A valine on a β-strand lay at the centre of the site addressed here, on a bacterial DUF302 domain-containing protein. The binder was a helical miniprotein of 73 residues.

Target sequence: MYAFDVTVNQSIEDAIETLTAVLKNHHLGIVSDVNVQAIIKNKLDEDIPGYRMLGACNPKLAKRVIDADPRAGTLLPCNIVASENDGKTTFYFMDPKTVFSLTDNEEILAVAKEADEILAKVKAELS

Starting binder: SDEEEEILFLFFAIMAALKQAGNAGGSFEELYRLAKESKSAREFYDAARDVFEKKGYDLDLLDEAYRMMEAQQ

Co-folded model of the target and the binder:
Amino acid sequence: MYAFDVTVNQSIEDAIETLTAVLKNHHLGIVSDVNVQAIIKNKLDEDIPGYRMLGACNPKLAKRVIDADPRAGTLLPCNIVASENDGKTTFYFMDPKTVFSLTDNEEILAVAKEADEILAKVKAELS
Amino acid sequence: SDEEEEILFLFFAIMAALKQAGNAGGSFEELYRLAKESKSAREFYDAARDVFEKKGYDLDLLDEAYRMMEAQQ
């Protein structure tokens, strides 16, 4: 399975504010935020529930990845989806161990283990 | 250092923005070299702006990446 999840009892905007604060405590910052709901409305004139594609980055971990193999930057940042349904928000976290298993590079696999441990703490704090 | 971390954050925010815009990583090596040579996030932003202008990338993407870096502070 390439993702793990947590559901919070907040609207999508409030949930993302909470996630952002938790991420910051673990040296992760949001480097991208794609509002899919707005894009679908603008491009297709269709309504969907709130859906955001977030990229989270620890710059020191990310640097270790790209120094080990510049091509591995295509696997960055750590993707987090926020999906709103029925007044609640579910976060889907990319599993770094699954995604980085696309390479045999030992340094990248070590970073994946560290990132997995960090995201497990983030999930636990949101629970 | 705080400057190095800010520069790297900006670099990754720029790369994320370019990826979302469909600009494949042809500029990855040049932008990473500029990030390593720069002594501040502002210096890196200025160097990256020249690359964006030369390549025809949307400068709003660069400015949004800079705002994300500032918001992390």

That valine, Val31, faced the binder's first and fourth helices, while the target's Pro59, Lys63 and Ile66 offered a neighbouring helical surface. Every structure below was computed, and every verdict on binding is a prediction from a modelled interface, not a measurement. Each trial made one or more swaps in the incumbent, the best design so far.

## Trial 1: Position 9

In the computational screen, F9L was predicted to weaken binding. Phe9, on the binder's first helix, had packed against the target's Gly29, Val31 and Pro59; with leucine, no reliable pose emerged. Glycine leaves room for a broad ring, which the smaller leucine may have failed to fill.

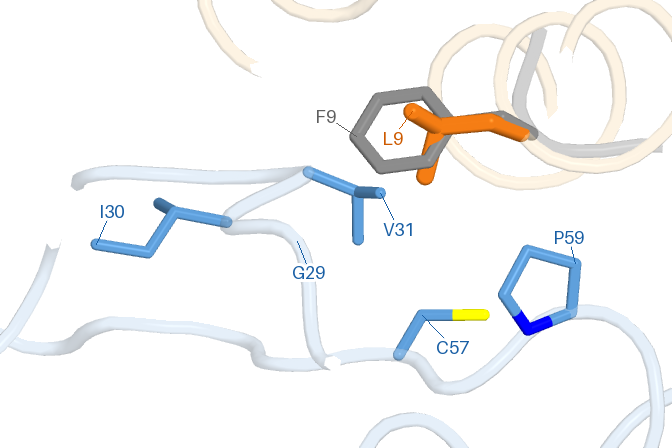
F9L near target Gly29, Val31 and Pro59, with the old side chain gray, the new one orange and target residues blue. These views use one predicted model apiece and draw its polar contacts as dashes; the text counts only contacts that most of the models share.

## Trial 2: Position 32

Checked in silico, Y32L looked like a downgrade. Tyr32, on the second helix, had rested on the target's Ile66 and hydrogen-bonded to Asp67. The variant could not be placed confidently, perhaps because leucine lacked both the ring's reach and its hydroxyl.

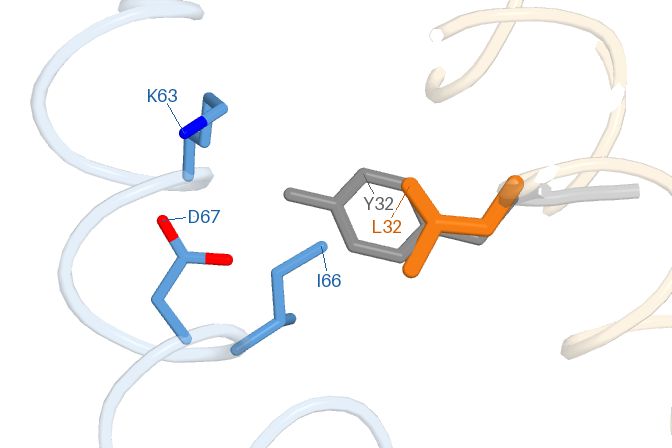
Y32L near target Lys63, Ile66 and Asp67.

## Trial 3: Position 72

Against the incumbent, Q72I was predicted to bind worse. Gln72, on the fourth helix, had only grazed the target's Lys24 and Leu28 through Ile30. Isoleucine packed on Gly29 and made a backbone hydrogen bond to Lys24, so the contacts did not explain the decline.

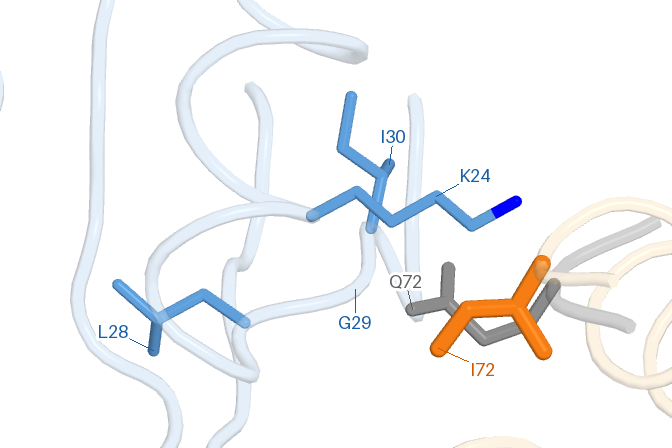
Q72I near target Lys24, Leu28, Gly29 and Ile30.

## Trial 4: Position 68

The M68F variant probably bound more strongly, by prediction, and became the incumbent. Met68, on the fourth helix, had touched the target's Val31 and Ser32, whereas phenylalanine covered Ile30 through Asp33. A flat, rigid ring plausibly suited this stretch of strand better than a flexible chain.

Elsewhere, the binder's Ala16 gained contact with Pro77 and its Lys19 bonded to the backbone of Leu76, although Gln73 lost its backbone bond to the target's Lys24.

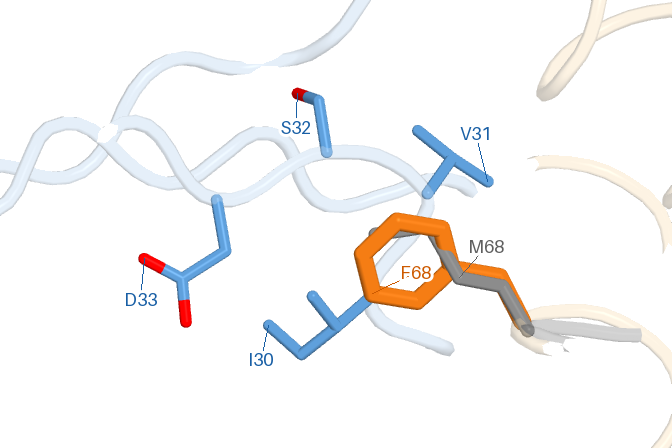
M68F near target Ile30, Val31, Ser32 and Asp33.

## Trial 5: Position 72

The screen predicted that Q72Y would strengthen binding, and the swap was carried forward. Glutamine's backbone bond to the target's Lys24 gave way to tyrosine packing on Leu28, Gly29 and Pro59, while binder Gln73 regained its bond to Lys24. The ring apparently spanned strand and helix as isoleucine had not. This seemed to outweigh the loss of binder Ala16's contact with Pro77 and Gln20's bond to Ser32.

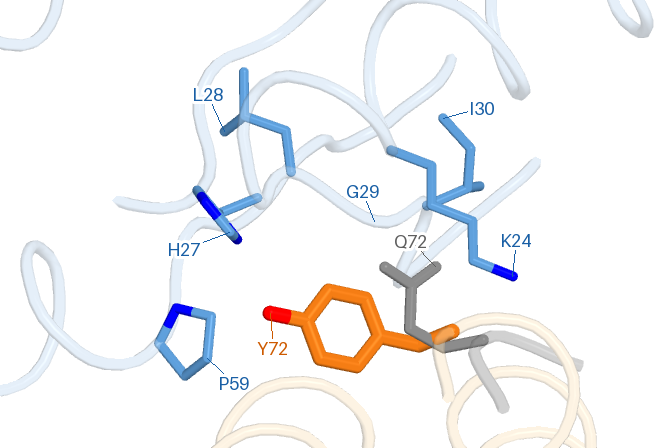
Q72Y near target Lys24, Leu28, Gly29 and Pro59.

## Trial 6: Positions 13, 72 and 73

In silico, A13L+Y72F+Q73E looked like a severe downgrade. Binder Ala13 had sat against Val31, Tyr72 against Leu28, Gly29 and Pro59, and the terminal Gln73 beside Lys24. The variant had no dependable pose. Crowding by leucine, the missing hydroxyl or the new negative charge could each have contributed.

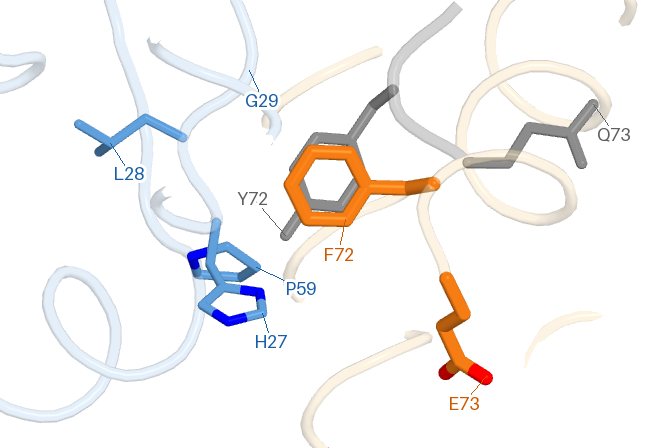
Y72F and Q73E near target His27, Leu28, Gly29 and Pro59.

## Trial 7: Positions 5, 17 and 28

Compared with the incumbent, E5I+A17Q+F28M was predicted to bind better, and all three swaps were kept. On the first helix, Glu5 had packed on the target's Pro59, whereas Ile5 packed on Lys60. Ala17 had made no steady contact, but the longer, polar Gln17 hydrogen-bonded to the backbone of Val31.

On the second helix, Met28 kept phenylalanine's contact with Ile66 and also reached Pro70. Binder Ala16 returned to Pro77. No single swap could be credited with the gain.

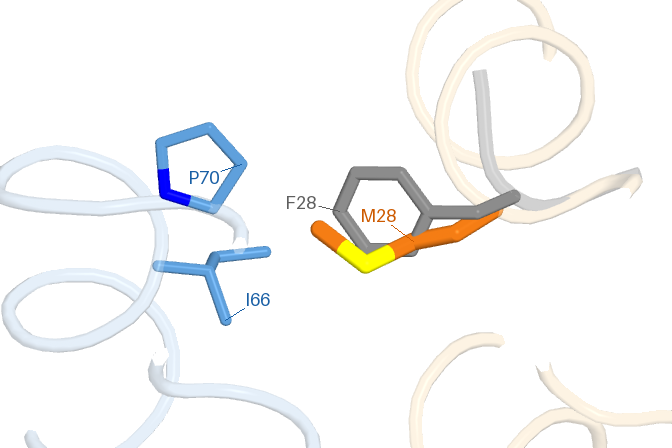
F28M near target Ile66 and Pro70.

## Trial 8: Position 5

The I5T variant probably bound about as strongly in the model, and isoleucine stayed. Ile5 had packed on the target's Lys60, while the smaller threonine only brushed Pro59 and Lys60. That packing therefore seemed to contribute little.

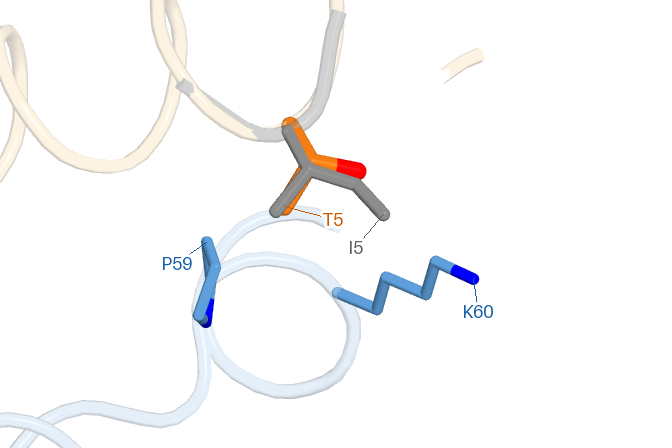
I5T near target Pro59 and Lys60.

## Trial 9: Positions 8, 9 and 71

In the screen, L8Y+F9E+A71W was predicted to weaken binding greatly. Binder Leu8 had packed on Lys63, Phe9 had covered Gly29, Val31 and Pro59, and Ala71 had scarcely met Lys24. No credible pose remained. A carboxylate on Phe9's nonpolar patch was a likely liability, though the two enlarged side chains might also have interfered.

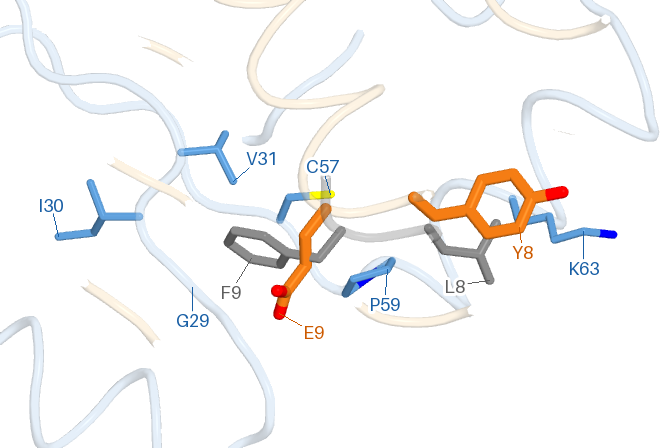
F9E and L8Y near target Gly29, Val31, Pro59 and Lys63.

## Trial 10: Position 19

Checked computationally, K19I looked like a step down. Lys19, on the first helix, had hydrogen-bonded to the backbone of the target's Thr74 and Leu76. Isoleucine, with no side-chain donor, made no lasting contact. Binder Ala16 and Met28 also left Pro77 and Pro70, and a regained bond from Gln20 to Ser32 apparently did not compensate.

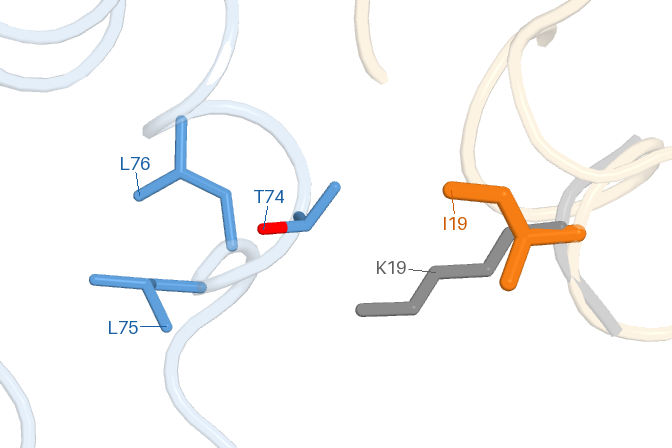
K19I near target Thr74, Leu75 and Leu76.

## Trial 11: Positions 11, 17 and 71

Set against the incumbent, F11K+Q17H+A71S was predicted to bind far worse. Binder Phe11 had packed on Ile66, Gln17 had bonded to the Val31 backbone, and Ala71 had lain just within reach of Lys24. The variant's placement was uncertain. Charge beside Ile66, or histidine's different bonding geometry, might have been responsible, but neither was tested alone.

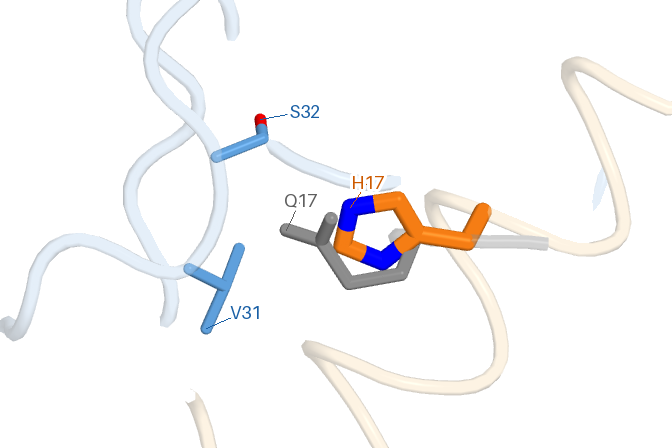
Q17H near target Val31 and Ser32, with the variant laid onto the earlier design's pose.

## Trial 12: Positions 8, 19 and 73

The L8W+K19L+Q73Y variant was expected to bind much less strongly. Trp8 packed on the target's Lys63 as leucine had, but Leu19 lost the bonds to Thr74 and Leu76, and Tyr73 lost the bond to Lys24.

Binder Tyr72, which in the incumbent packed on His27 and bonded to its backbone, shifted to Lys24. The loss at position 19 echoed K19I, although the other swaps may have deepened the decline.

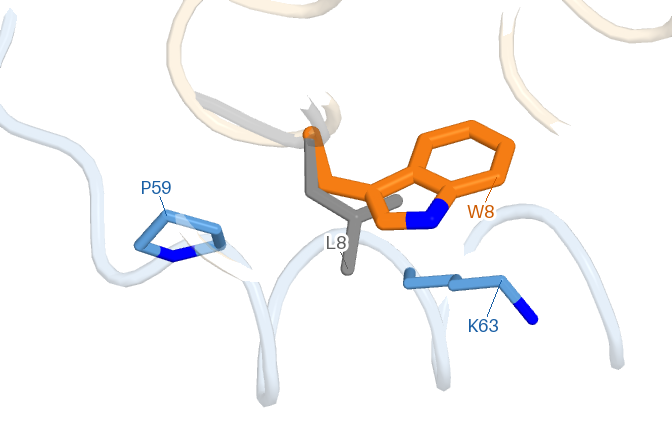
L8W near target Pro59 and Lys63.

## Trial 13: Position 5

The screen predicted that I5F would leave binding about unchanged, so the incumbent stood. Phenylalanine kept isoleucine's contact with the target's Lys60 and added Pro59, while binder Tyr72 traded His27 and Pro59 for Lys24. Together with I5T, this suggested a tolerant position where extra bulk brought no net gain.

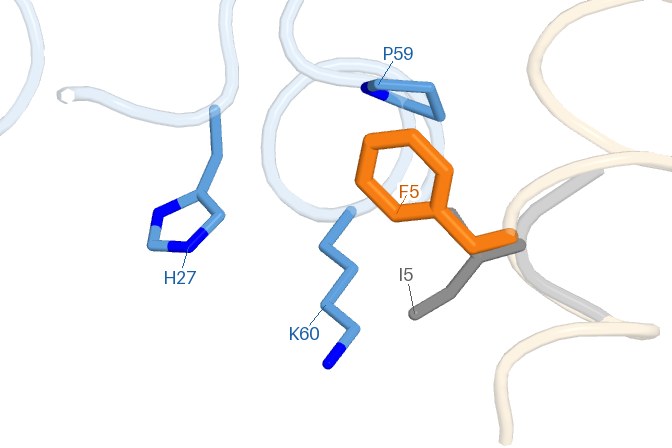
I5F near target His27, Pro59 and Lys60.

## Trial 14: Position 72

In silico, Y72A looked like a downgrade. Tyrosine had packed on the target's His27, Leu28, Gly29 and Pro59 and bonded to the His27 backbone; alanine merely skimmed Lys24 and Gly29. Ring and hydroxyl went together, so their contributions could not be separated.

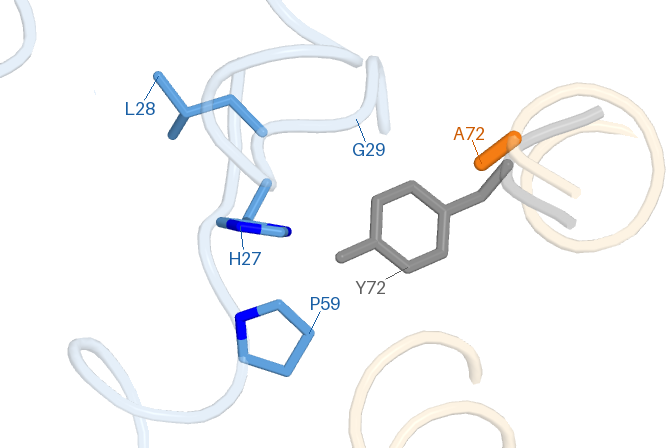
Y72A near target His27, Leu28, Gly29 and Pro59.

## Trial 15: Position 68

Relative to the incumbent, F68Q was predicted to bind far worse. Phenylalanine had covered the target's Ile30, Val31 and Ser32. Glutamine touched only Val31, though it also bonded to that residue's backbone, and binder Ala16 lost Pro77. As with M68F, broad coverage of the strand seemed to matter, and a hydrogen bond was a poor substitute.

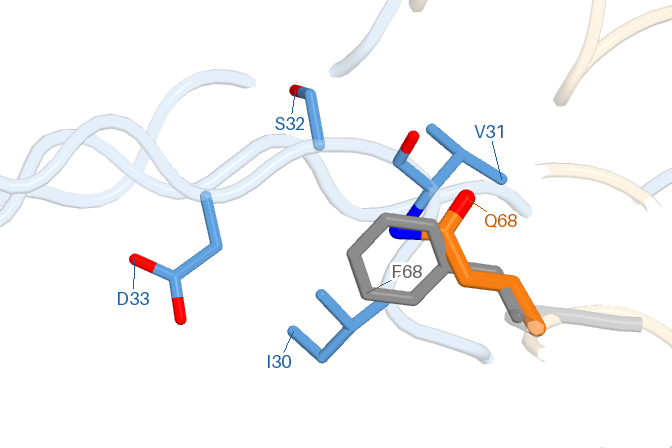
F68Q near target Ile30, Val31, Ser32 and Asp33.

## Trial 16: Positions 9, 72 and 73

The F9K+Y72W+Q73E variant probably bound much less strongly, according to the model. Of phenylalanine's target partners, Lys9 kept only Pro59. Trp72 spread onto Val31 and Cys57 but gave up tyrosine's contacts with His27, and Glu73 lost the backbone bond to Lys24. Removing Phe9 was a plausible cause, given F9L, but this combination could not establish it.

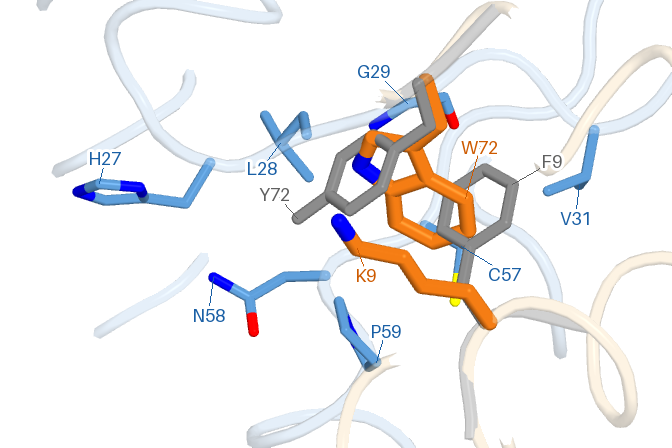
Y72W and F9K near target His27, Gly29, Val31, Cys57 and Pro59.

## Trial 17: Position 19

In the computational screen, K19F was predicted to weaken binding. Lysine's bonds to the target's Thr74 and Leu76 disappeared, and the ring only grazed Gly73. Binder Ala16 and Met28 again left their prolines. Like isoleucine, phenylalanine apparently could not replace a long hydrogen-bond donor.

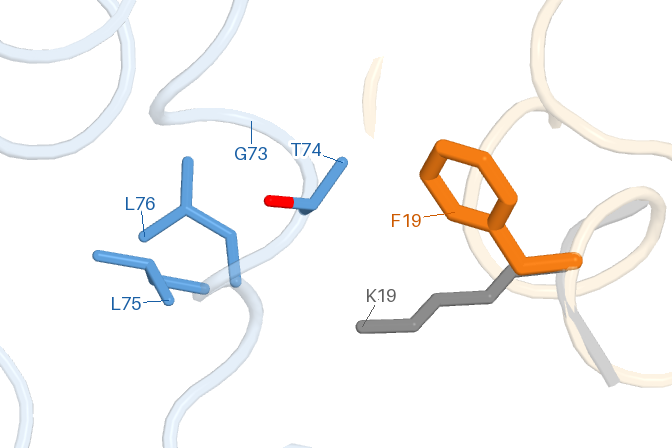
K19F near target Gly73, Thr74, Leu75 and Leu76.

## What the target favored

The best design came from trial 7 and carried E5I+A17Q+F28M+M68F+Q72Y. It had a confidently modelled interface and was predicted to bind far better than the starting design.

Final binder: SDEEIEILFLFFAIMAQLKQAGNAGGSMEELYRLAKESKSAREFYDAARDVFEKKGYDLDLLDEAYRFMEAYQ

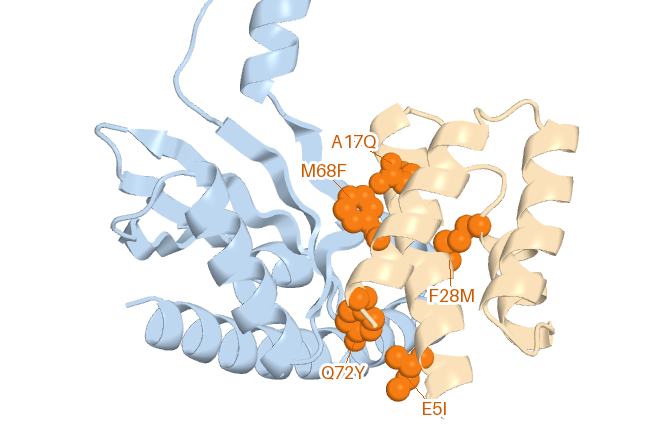
The whole final complex, with the target pale blue, the binder pale orange and side chains that differ from the start as orange spheres.

The predictions favored aromatic rings along the target's strand: binder Phe9 over Gly29, Val31 and Pro59, Phe68 across Ile30 through Ser32, and Tyr72 between His27 and Pro59. They also favored side chains able to hydrogen-bond at two other spots, Lys19 at the backbone of Thr74 and Leu76, and Tyr32 at Asp67.

Binder Phe11, Phe12 and Met28 covered the target's Ile66, while Ala13, Ala16 and Gln17 met Val31. None of these was varied alone, so their requirements remained less certain. Position 5 accepted threonine, isoleucine or phenylalanine about equally.

The predictions argued against replacing the rings at 9, 32, 68 and 72 with smaller side chains, against hydrophobic replacements for Lys19, and against trading broad packing at 68 for a polar contact. Charges at 9, 11 or 73 appeared only in combinations, but all of those were predicted to bind far worse.